# A nanobody against a bacterial Aha1-like domain

A methionine on a helix, flanked by acidic side chains, is the landmark of this site. The target is a bacterial Activator of Hsp90 ATPase homologue 1/2-like C-terminal domain-containing protein, and the binder is a nanobody. All structures and binding effects here are predicted by computation, not measured.

Target: MAKKLLTYEIDINASPEKVWHTMLDKETYEQWTAVFSAGSTYEGSWEEGAEIHFFDPDKSGMKAEIAENRLHEYISIKHLSMLQNGESVTGDEEWFPSYENYTFTKENDGTHLLVELEIPEEWAEMFDDMWPKGLQKVKELAES

Starting nanobody: EVQLVESGGGLVQAGGSLRLSCVASGITVADRTLAWYRQPPGNERDWVATIYQDKTFYADSVKGRFTVSRDNAKNTLYLQMNSLEPEDTATYYCWDMFLFIWGQGTLVTVSS

Numbering runs sequentially along each chain, without an antibody scheme. The methionine is the target's M126. The nanobody's CDR2 lies against its helix, CDR1 reaches the target's D56, and CDR3 extends to loops carrying the target's S60 and M82. Each variant is made from the best design so far and compared with it, and all substitutions are in the nanobody.

## CDR2 and the methionine helix

The first variant combines Y52N and F57L in CDR2. Y52 rests on the target's M126, D129 and M130 and hydrogen-bonds to D129, while F57 covers E125 and M126. The pair is predicted to bind worse, and the starting design stays. No reliable pose emerges, but removing both rings plausibly leaves the helix poorly covered.

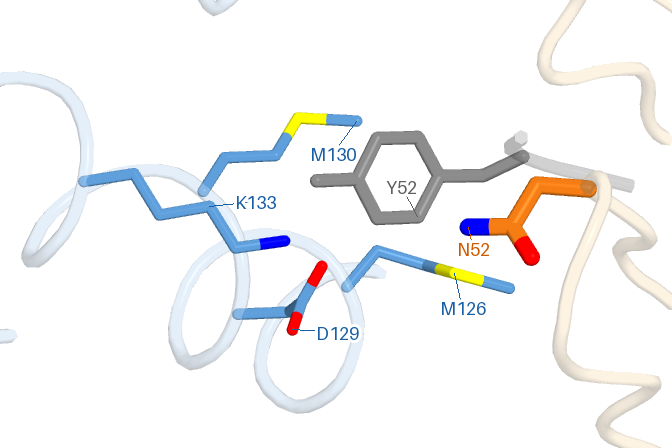
Y52N near the target's M126, D129 and M130, with the old side chain gray, the new one orange and target residues blue. These views use one predicted model apiece and draw its polar contacts as dashes; the text counts only contacts that most of the models share.

Y52W and F57Y alter the same rings, joined by T33V in CDR1, where the threonine touches the target's M126. Predicted binding is improved, and all three are carried forward. V33 stays on M126. W52 keeps the tyrosine's packing and hydrogen-bonds to the backbone of the target's F36, while Y57 takes over the bond to D129. The nanobody's Q53 also gains a bond to the target's backbone at V35. Anchoring CDR2 on both sides probably helps, though no substitution can be credited alone.

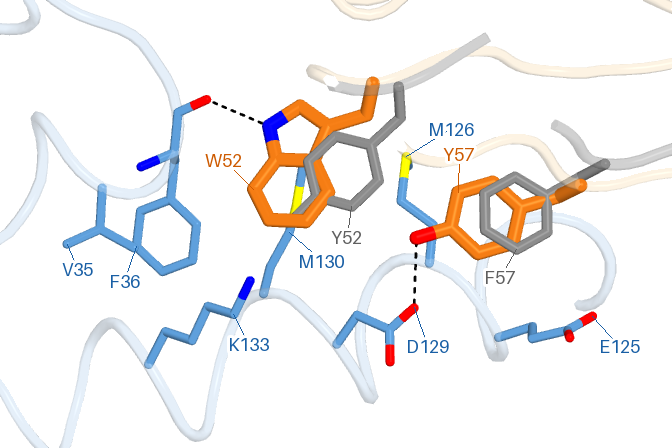
Y52W and F57Y with the target's V35, F36, M126 and D129.

## The CDR3 and CDR1 loops

In CDR3, F98M replaces a ring lying on the target's S37, and F100W enlarges one set among the target's M62, M82, W95 and W123. Predicted binding is essentially unchanged, so neither is kept. M98 only grazes the target, and W100 trades the target's M62 for F96, while the nanobody's M97 loses the target's F127. Gains and losses may cancel.

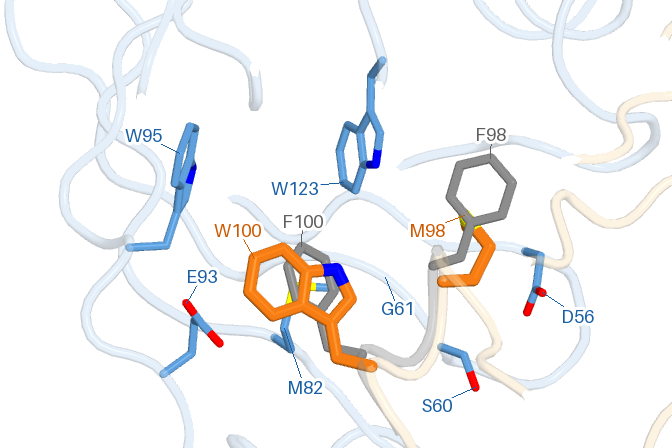
F98M and F100W with the target's S60, M82, W95 and W123.

G26A and I27L change CDR1 residues that just brush the target's D58. The variant comes out level in the prediction and is set aside. The new side chains are equally peripheral, which likely explains it.

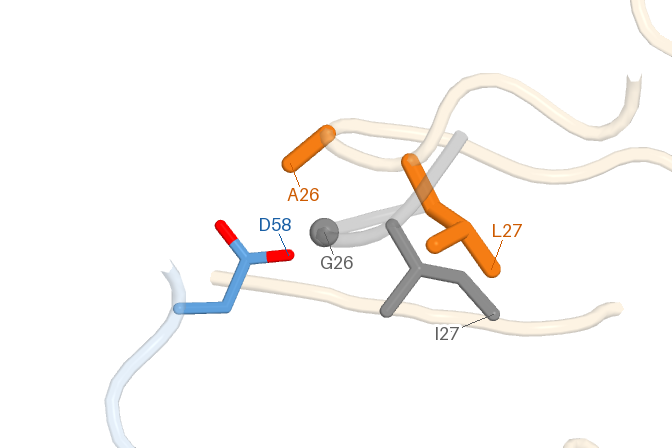
G26A and I27L beside the target's D58.

## Position 52 and the CDR3 contacts

W52V takes out the indole spanning the target's F36 and methionine helix, while L99V shortens a CDR3 leucine resting on S60. Computed binding goes down, and the variant is dropped. V52 reaches only M126, V99 hardly meets the target, and the nanobody's Q53 and K55 lose their contacts. Valine seems too short to span the gap, and its side chain cannot hydrogen-bond.

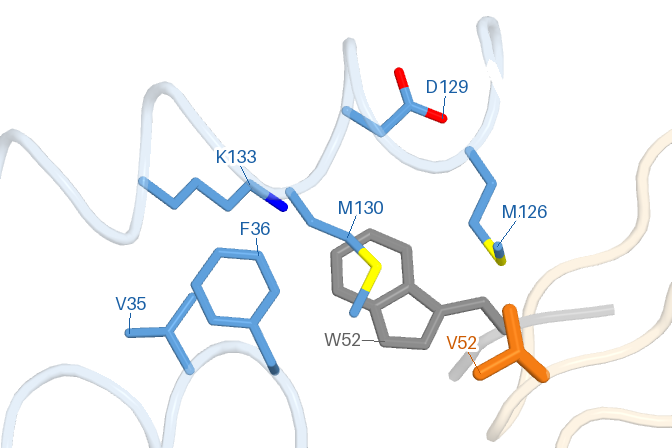
W52V with the target's F36, M126, D129 and M130.

Next, W52V is paired with I101S, at a CDR3 residue that skims the target's Q84. This variant comes out behind in the prediction and is not kept. V52 again touches only M126, S101 finds no stable partner, and the pose shifts. The nanobody's R32 gains a salt bridge to the target's D58, but its K55 and F98 lose contacts. The shared valine is the likeliest culprit in both variants.

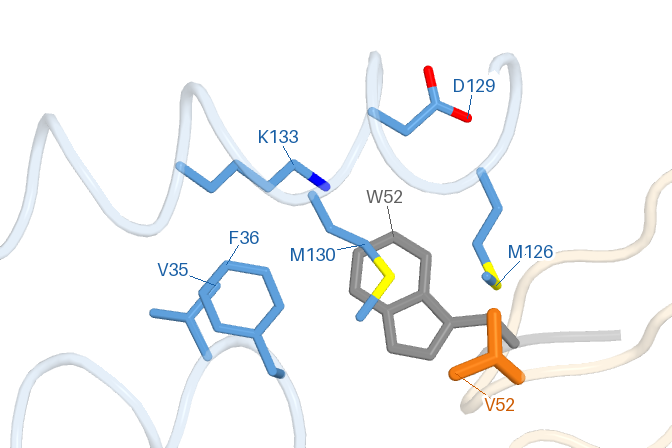
W52V near the target's V35, F36 and M126.

W52H puts a smaller ring in the indole's place, and F98Y adds a hydroxyl to the ring on the target's S37. Predicted binding is reduced, so both are discarded. Y98 stays on S37, and H52 preserves the bond to the target's F36 and contact with both methionines. However, H52 and K55 no longer pack against the target's D129, and M97 loses F127. The backbone bond alone appears insufficient.

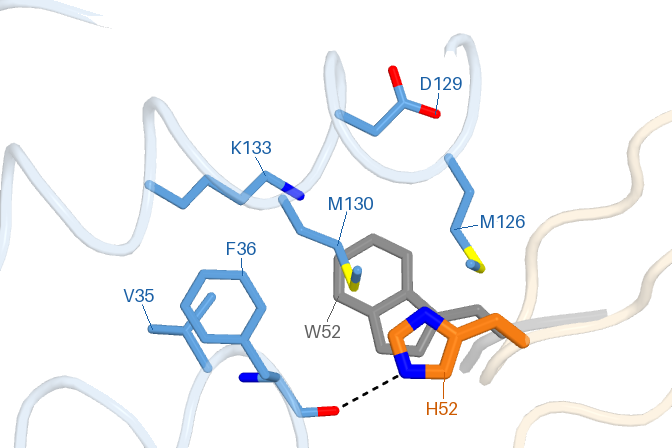
W52H with the target's F36, M126 and M130.

F98W, L99K, F100A and I101H rewrite a stretch of CDR3. The old residues touch, respectively, the target's S37, S60, the hydrophobic cluster around M82, and the edge of Q84. Together they are predicted to boost binding, and all four are carried forward. W98 lies on the target's S60 and G61, A100 meets M82 and V89, and K99 and H101 make only glancing contact. The nanobody's R32 now pairs with both D56 and D58. Moving the bulk from position 100 to 98 may fit better, since glycine leaves room for a ring against the backbone.

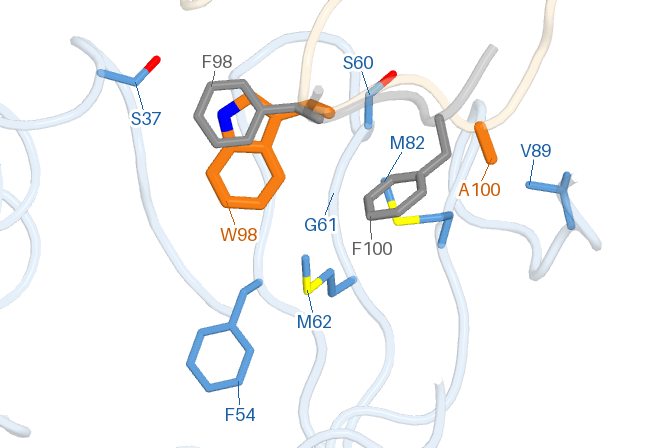
F98W and F100A with the target's S60, G61, M82 and V89.

## The acidic residues and the CDR2 rings

G26I, R32Y, W52A and Y57L come together. G26 is marginal, R32 pairs with the target's D56 and D58, and W52 and Y57 cover the methionine helix. The variant is predicted to bind far worse and is dropped. It has no trustworthy pose, though losing the charge and both rings is a plausible cause.

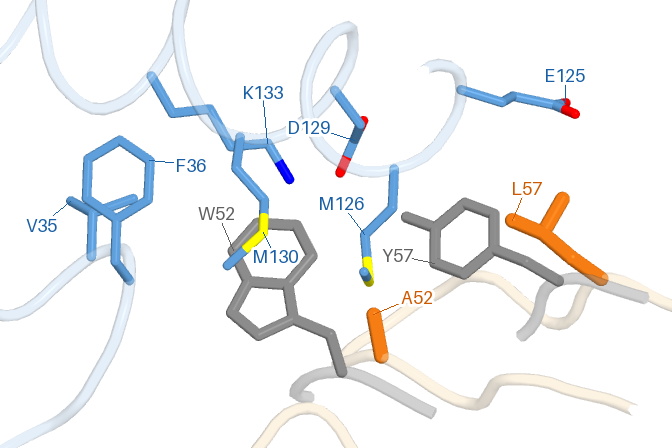
W52A and Y57L with the target's F36, E125, M126 and D129.

K55R and Y57R place arginines where the lysine leans on the target's D129 and the tyrosine hydrogen-bonds to it. Computed binding goes down sharply, and neither is retained. R57 does form salt bridges with the target's E125 and D129, but R55 sits near the like charge of K133. Repulsion may contribute, and exposed salt bridges, which compete with water, may be poor compensation for a ring.

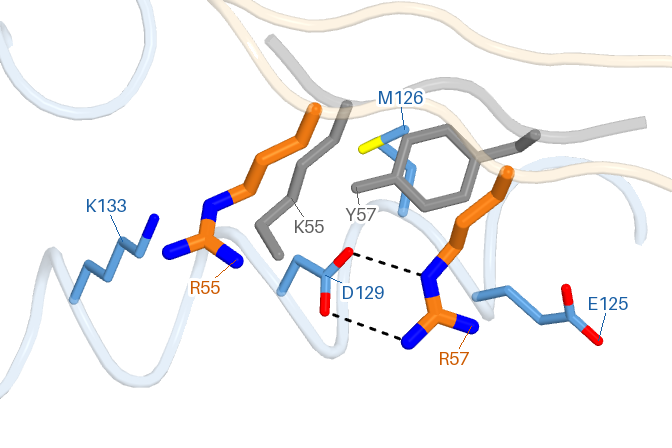
K55R and Y57R with the target's E125, D129 and K133.

Another variant carries D31Q, V33T, Y57F and A100L. D31 touches the target's A38, V33 touches M126, Y57 bonds to D129, and A100 sits against M82 and V89. It comes out far behind in the prediction and is discarded. Without a dependable pose the cause is unclear, although phenylalanine lacks the hydroxyl for D129 and leucine might crowd CDR3.

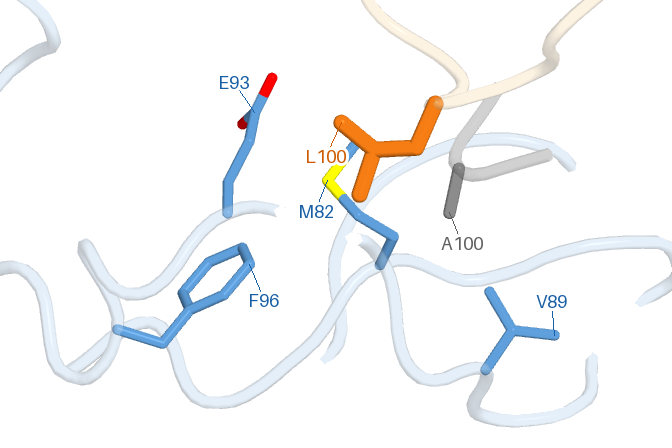
A100L by the target's M82 and V89, with the variant laid onto the earlier design's pose.

R32K swaps the cation facing the target's D56 and D58, while Y57R again replaces the ring over E125, M126 and D129. Predicted binding is greatly reduced, so the best design so far stands. K32 preserves the salt bridges, whereas R57 pairs with D129 but leaves E125 and M126. With K55 unchanged this time, suspicion falls on the loss of tyrosine.

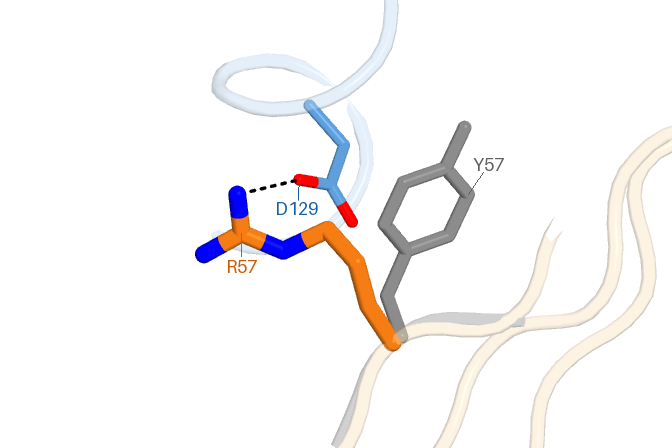
Y57R at the target's D129, with the old binder laid onto the new pose.

## The backbone at V35 and F36

D31T, W52A, Q53S and K55R alter residues that meet the target's A38, F36 backbone, V35 backbone and D129, respectively. The set is predicted to diminish binding severely and is dropped. Its pose is uncertain, but shortening residues 52 and 53 would probably put both backbone bonds out of reach.

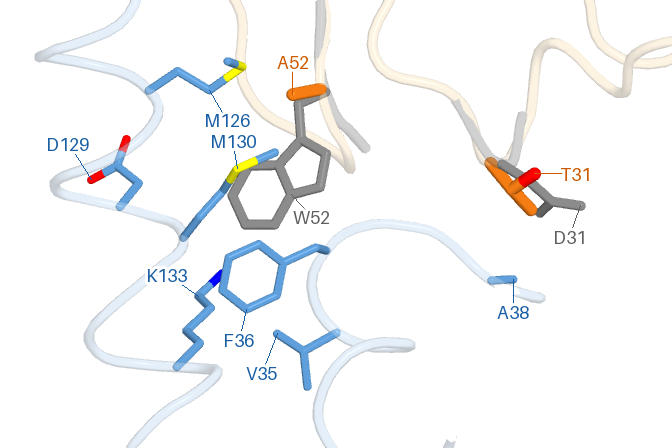
W52A and D31T near the target's V35, F36 and A38, with the variant laid onto the earlier design's pose.

V33T and W52Y restore two starting residues, replacing a valine and an indole that both touch the target's M126. The variant is predicted to bind much worse and is not kept. T33 still meets M126. Y52 retains both methionines and bonds to the target's V35 backbone instead of F36, but it and K55 lose D129. These modest changes do not fully explain so large a fall.

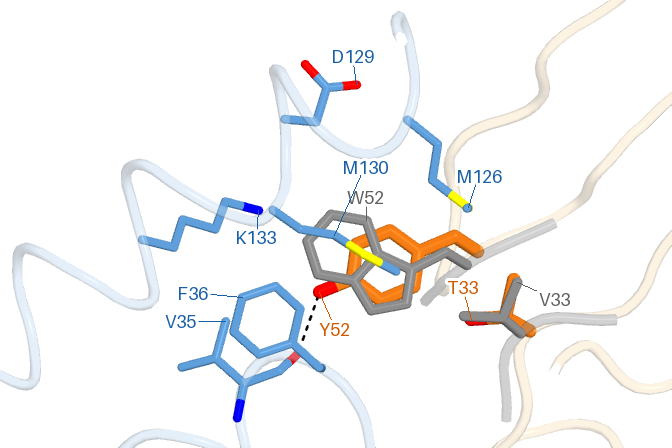
W52Y and V33T with the target's V35, F36 and M126.

W52Y, Y57F, K99L and A100F also restore starting residues. They replace the hydrogen-bond donors to the target's F36 and D129, and two CDR3 residues near M82. Computed binding goes down steeply, and the variant is abandoned. Both CDR2 rings still touch the target's M126 but lose their hydrogen bonds. L99 returns to the target's S60 and F100 reaches G91 and D92, while W98 comes off S60 and G61. Either loop could be responsible.

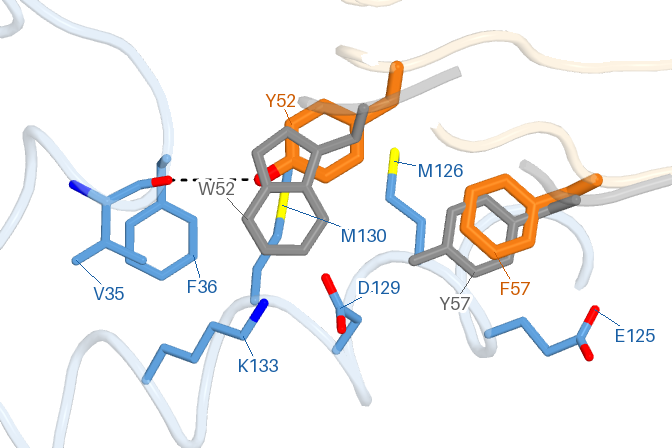
W52Y and Y57F with the target's F36, E125, M126 and D129.

W52Y next accompanies K99L, A100P and H101I, replacing the spanning indole and the CDR3 residues near the target's M82, Q84 and V89. The prediction puts this variant behind, and it is dropped. Y52 keeps the bond to the target's F36 and contact with M130, but loses M126 and D129. P100 meets the target's M82 and E93, I101 meets V89, and L99 has no lasting contact. Tyrosine again seems to cover less of the helix than tryptophan.

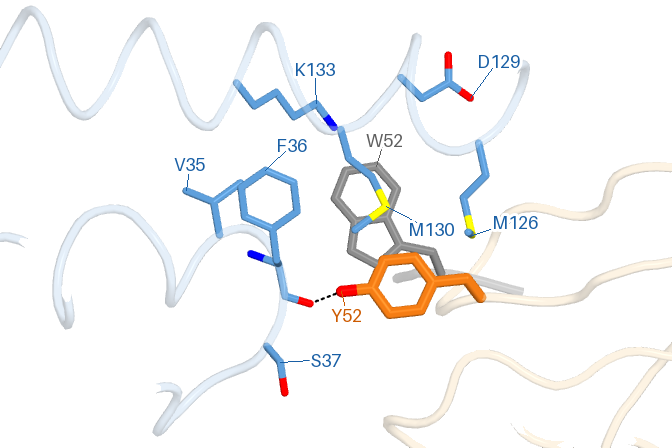
W52Y with the target's F36, M126 and M130.

## The rim and the hydrophobic patch

T28L changes a CDR1 residue with no regular target contact, and K55H replaces the lysine on the target's D129. The pair comes out ahead in the prediction, and both are carried forward. L28 also stays clear of the target, and H55 only brushes D129 and K133. The contacts offer little explanation, though a mostly neutral histidine may ease repulsion from K133.

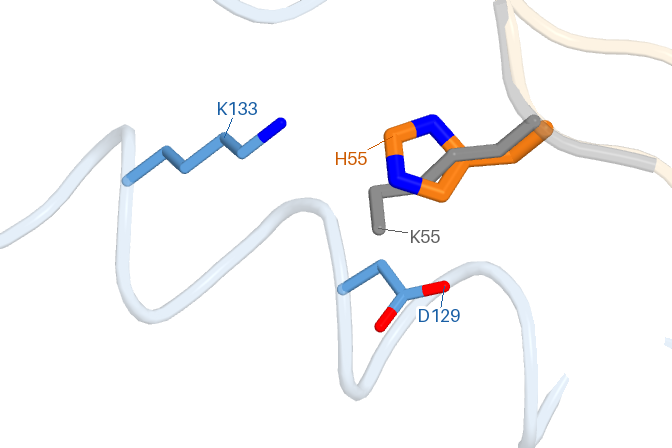
K55H beside the target's D129 and K133.

R32S removes the charge paired with the target's D56 and D58, and M97I branches a CDR3 side chain lying on W123 and F127. Predicted binding is reduced, and neither is kept. S32 has no consistent partner, I97 retains only W123, and the pose shifts. The nanobody's H55 and W98 find new hydrogen bonds, but W52 and Q53 lose theirs and W52 leaves the target's M126. The original side chains probably help hold the nanobody in register.

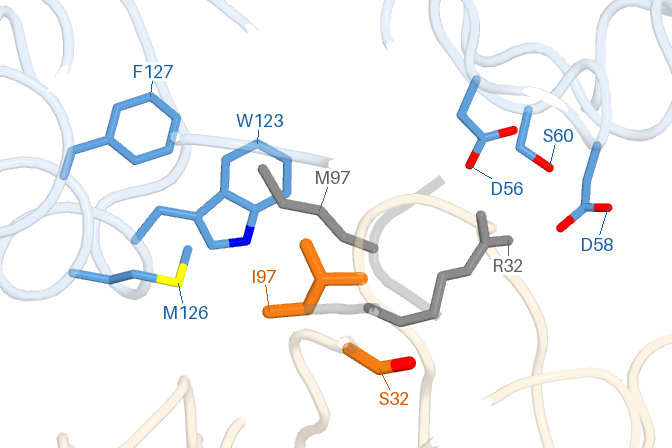
R32S and M97I with the target's D56, D58, W123 and F127.

## What the target wants

The best design overall carries T28L, T33V, Y52W, K55H, F57Y, F98W, L99K, F100A and I101H. It is predicted to bind far better than the start, with a confidently modelled interface.

Final nanobody: EVQLVESGGGLVQAGGSLRLSCVASGILVADRVLAWYRQPPGNERDWVATIWQDHTYYADSVKGRFTVSRDNAKNTLYLQMNSLEPEDTATYYCWDMWKAHWGQGTLVTVSS

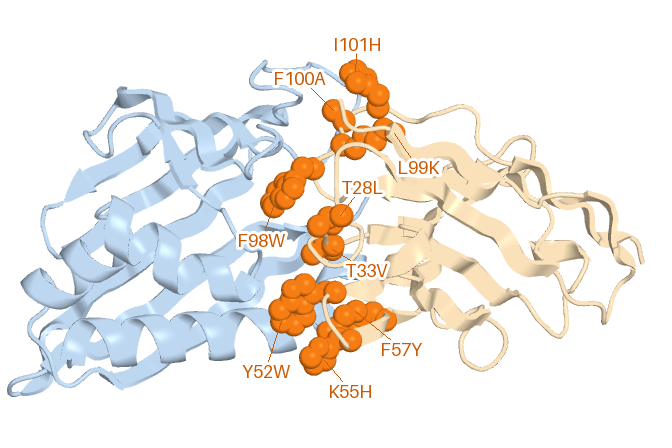
The final complex, with the target pale blue, the nanobody pale orange and side chains that differ from the start as orange spheres.

The predictions favor aromatic CDR2 side chains that both cover the target's M126 and donate hydrogen bonds: tryptophan at 52, reaching the F36 backbone, and tyrosine at 57, reaching D129. The nanobody's V33 adds hydrophobic contact with M126, and its Q53 bonds to the V35 backbone. Framework residues Y37 and W47, never varied, meet the target's E122.

Elsewhere they favor a cation at 32 for the target's D56 and D58, and a flexible methionine at 97 for W123 and F127. Tryptophan at 98 suits the target's S60 to M62 stretch, alongside a small residue at 100 against M82 and V89. These preferences are inferred from combined substitutions.

The predictions argue against smaller side chains at 52, against giving up the ring or hydroxyl at 57, even for a salt bridge, and more tentatively against positive charge at 55, beside the target's K133.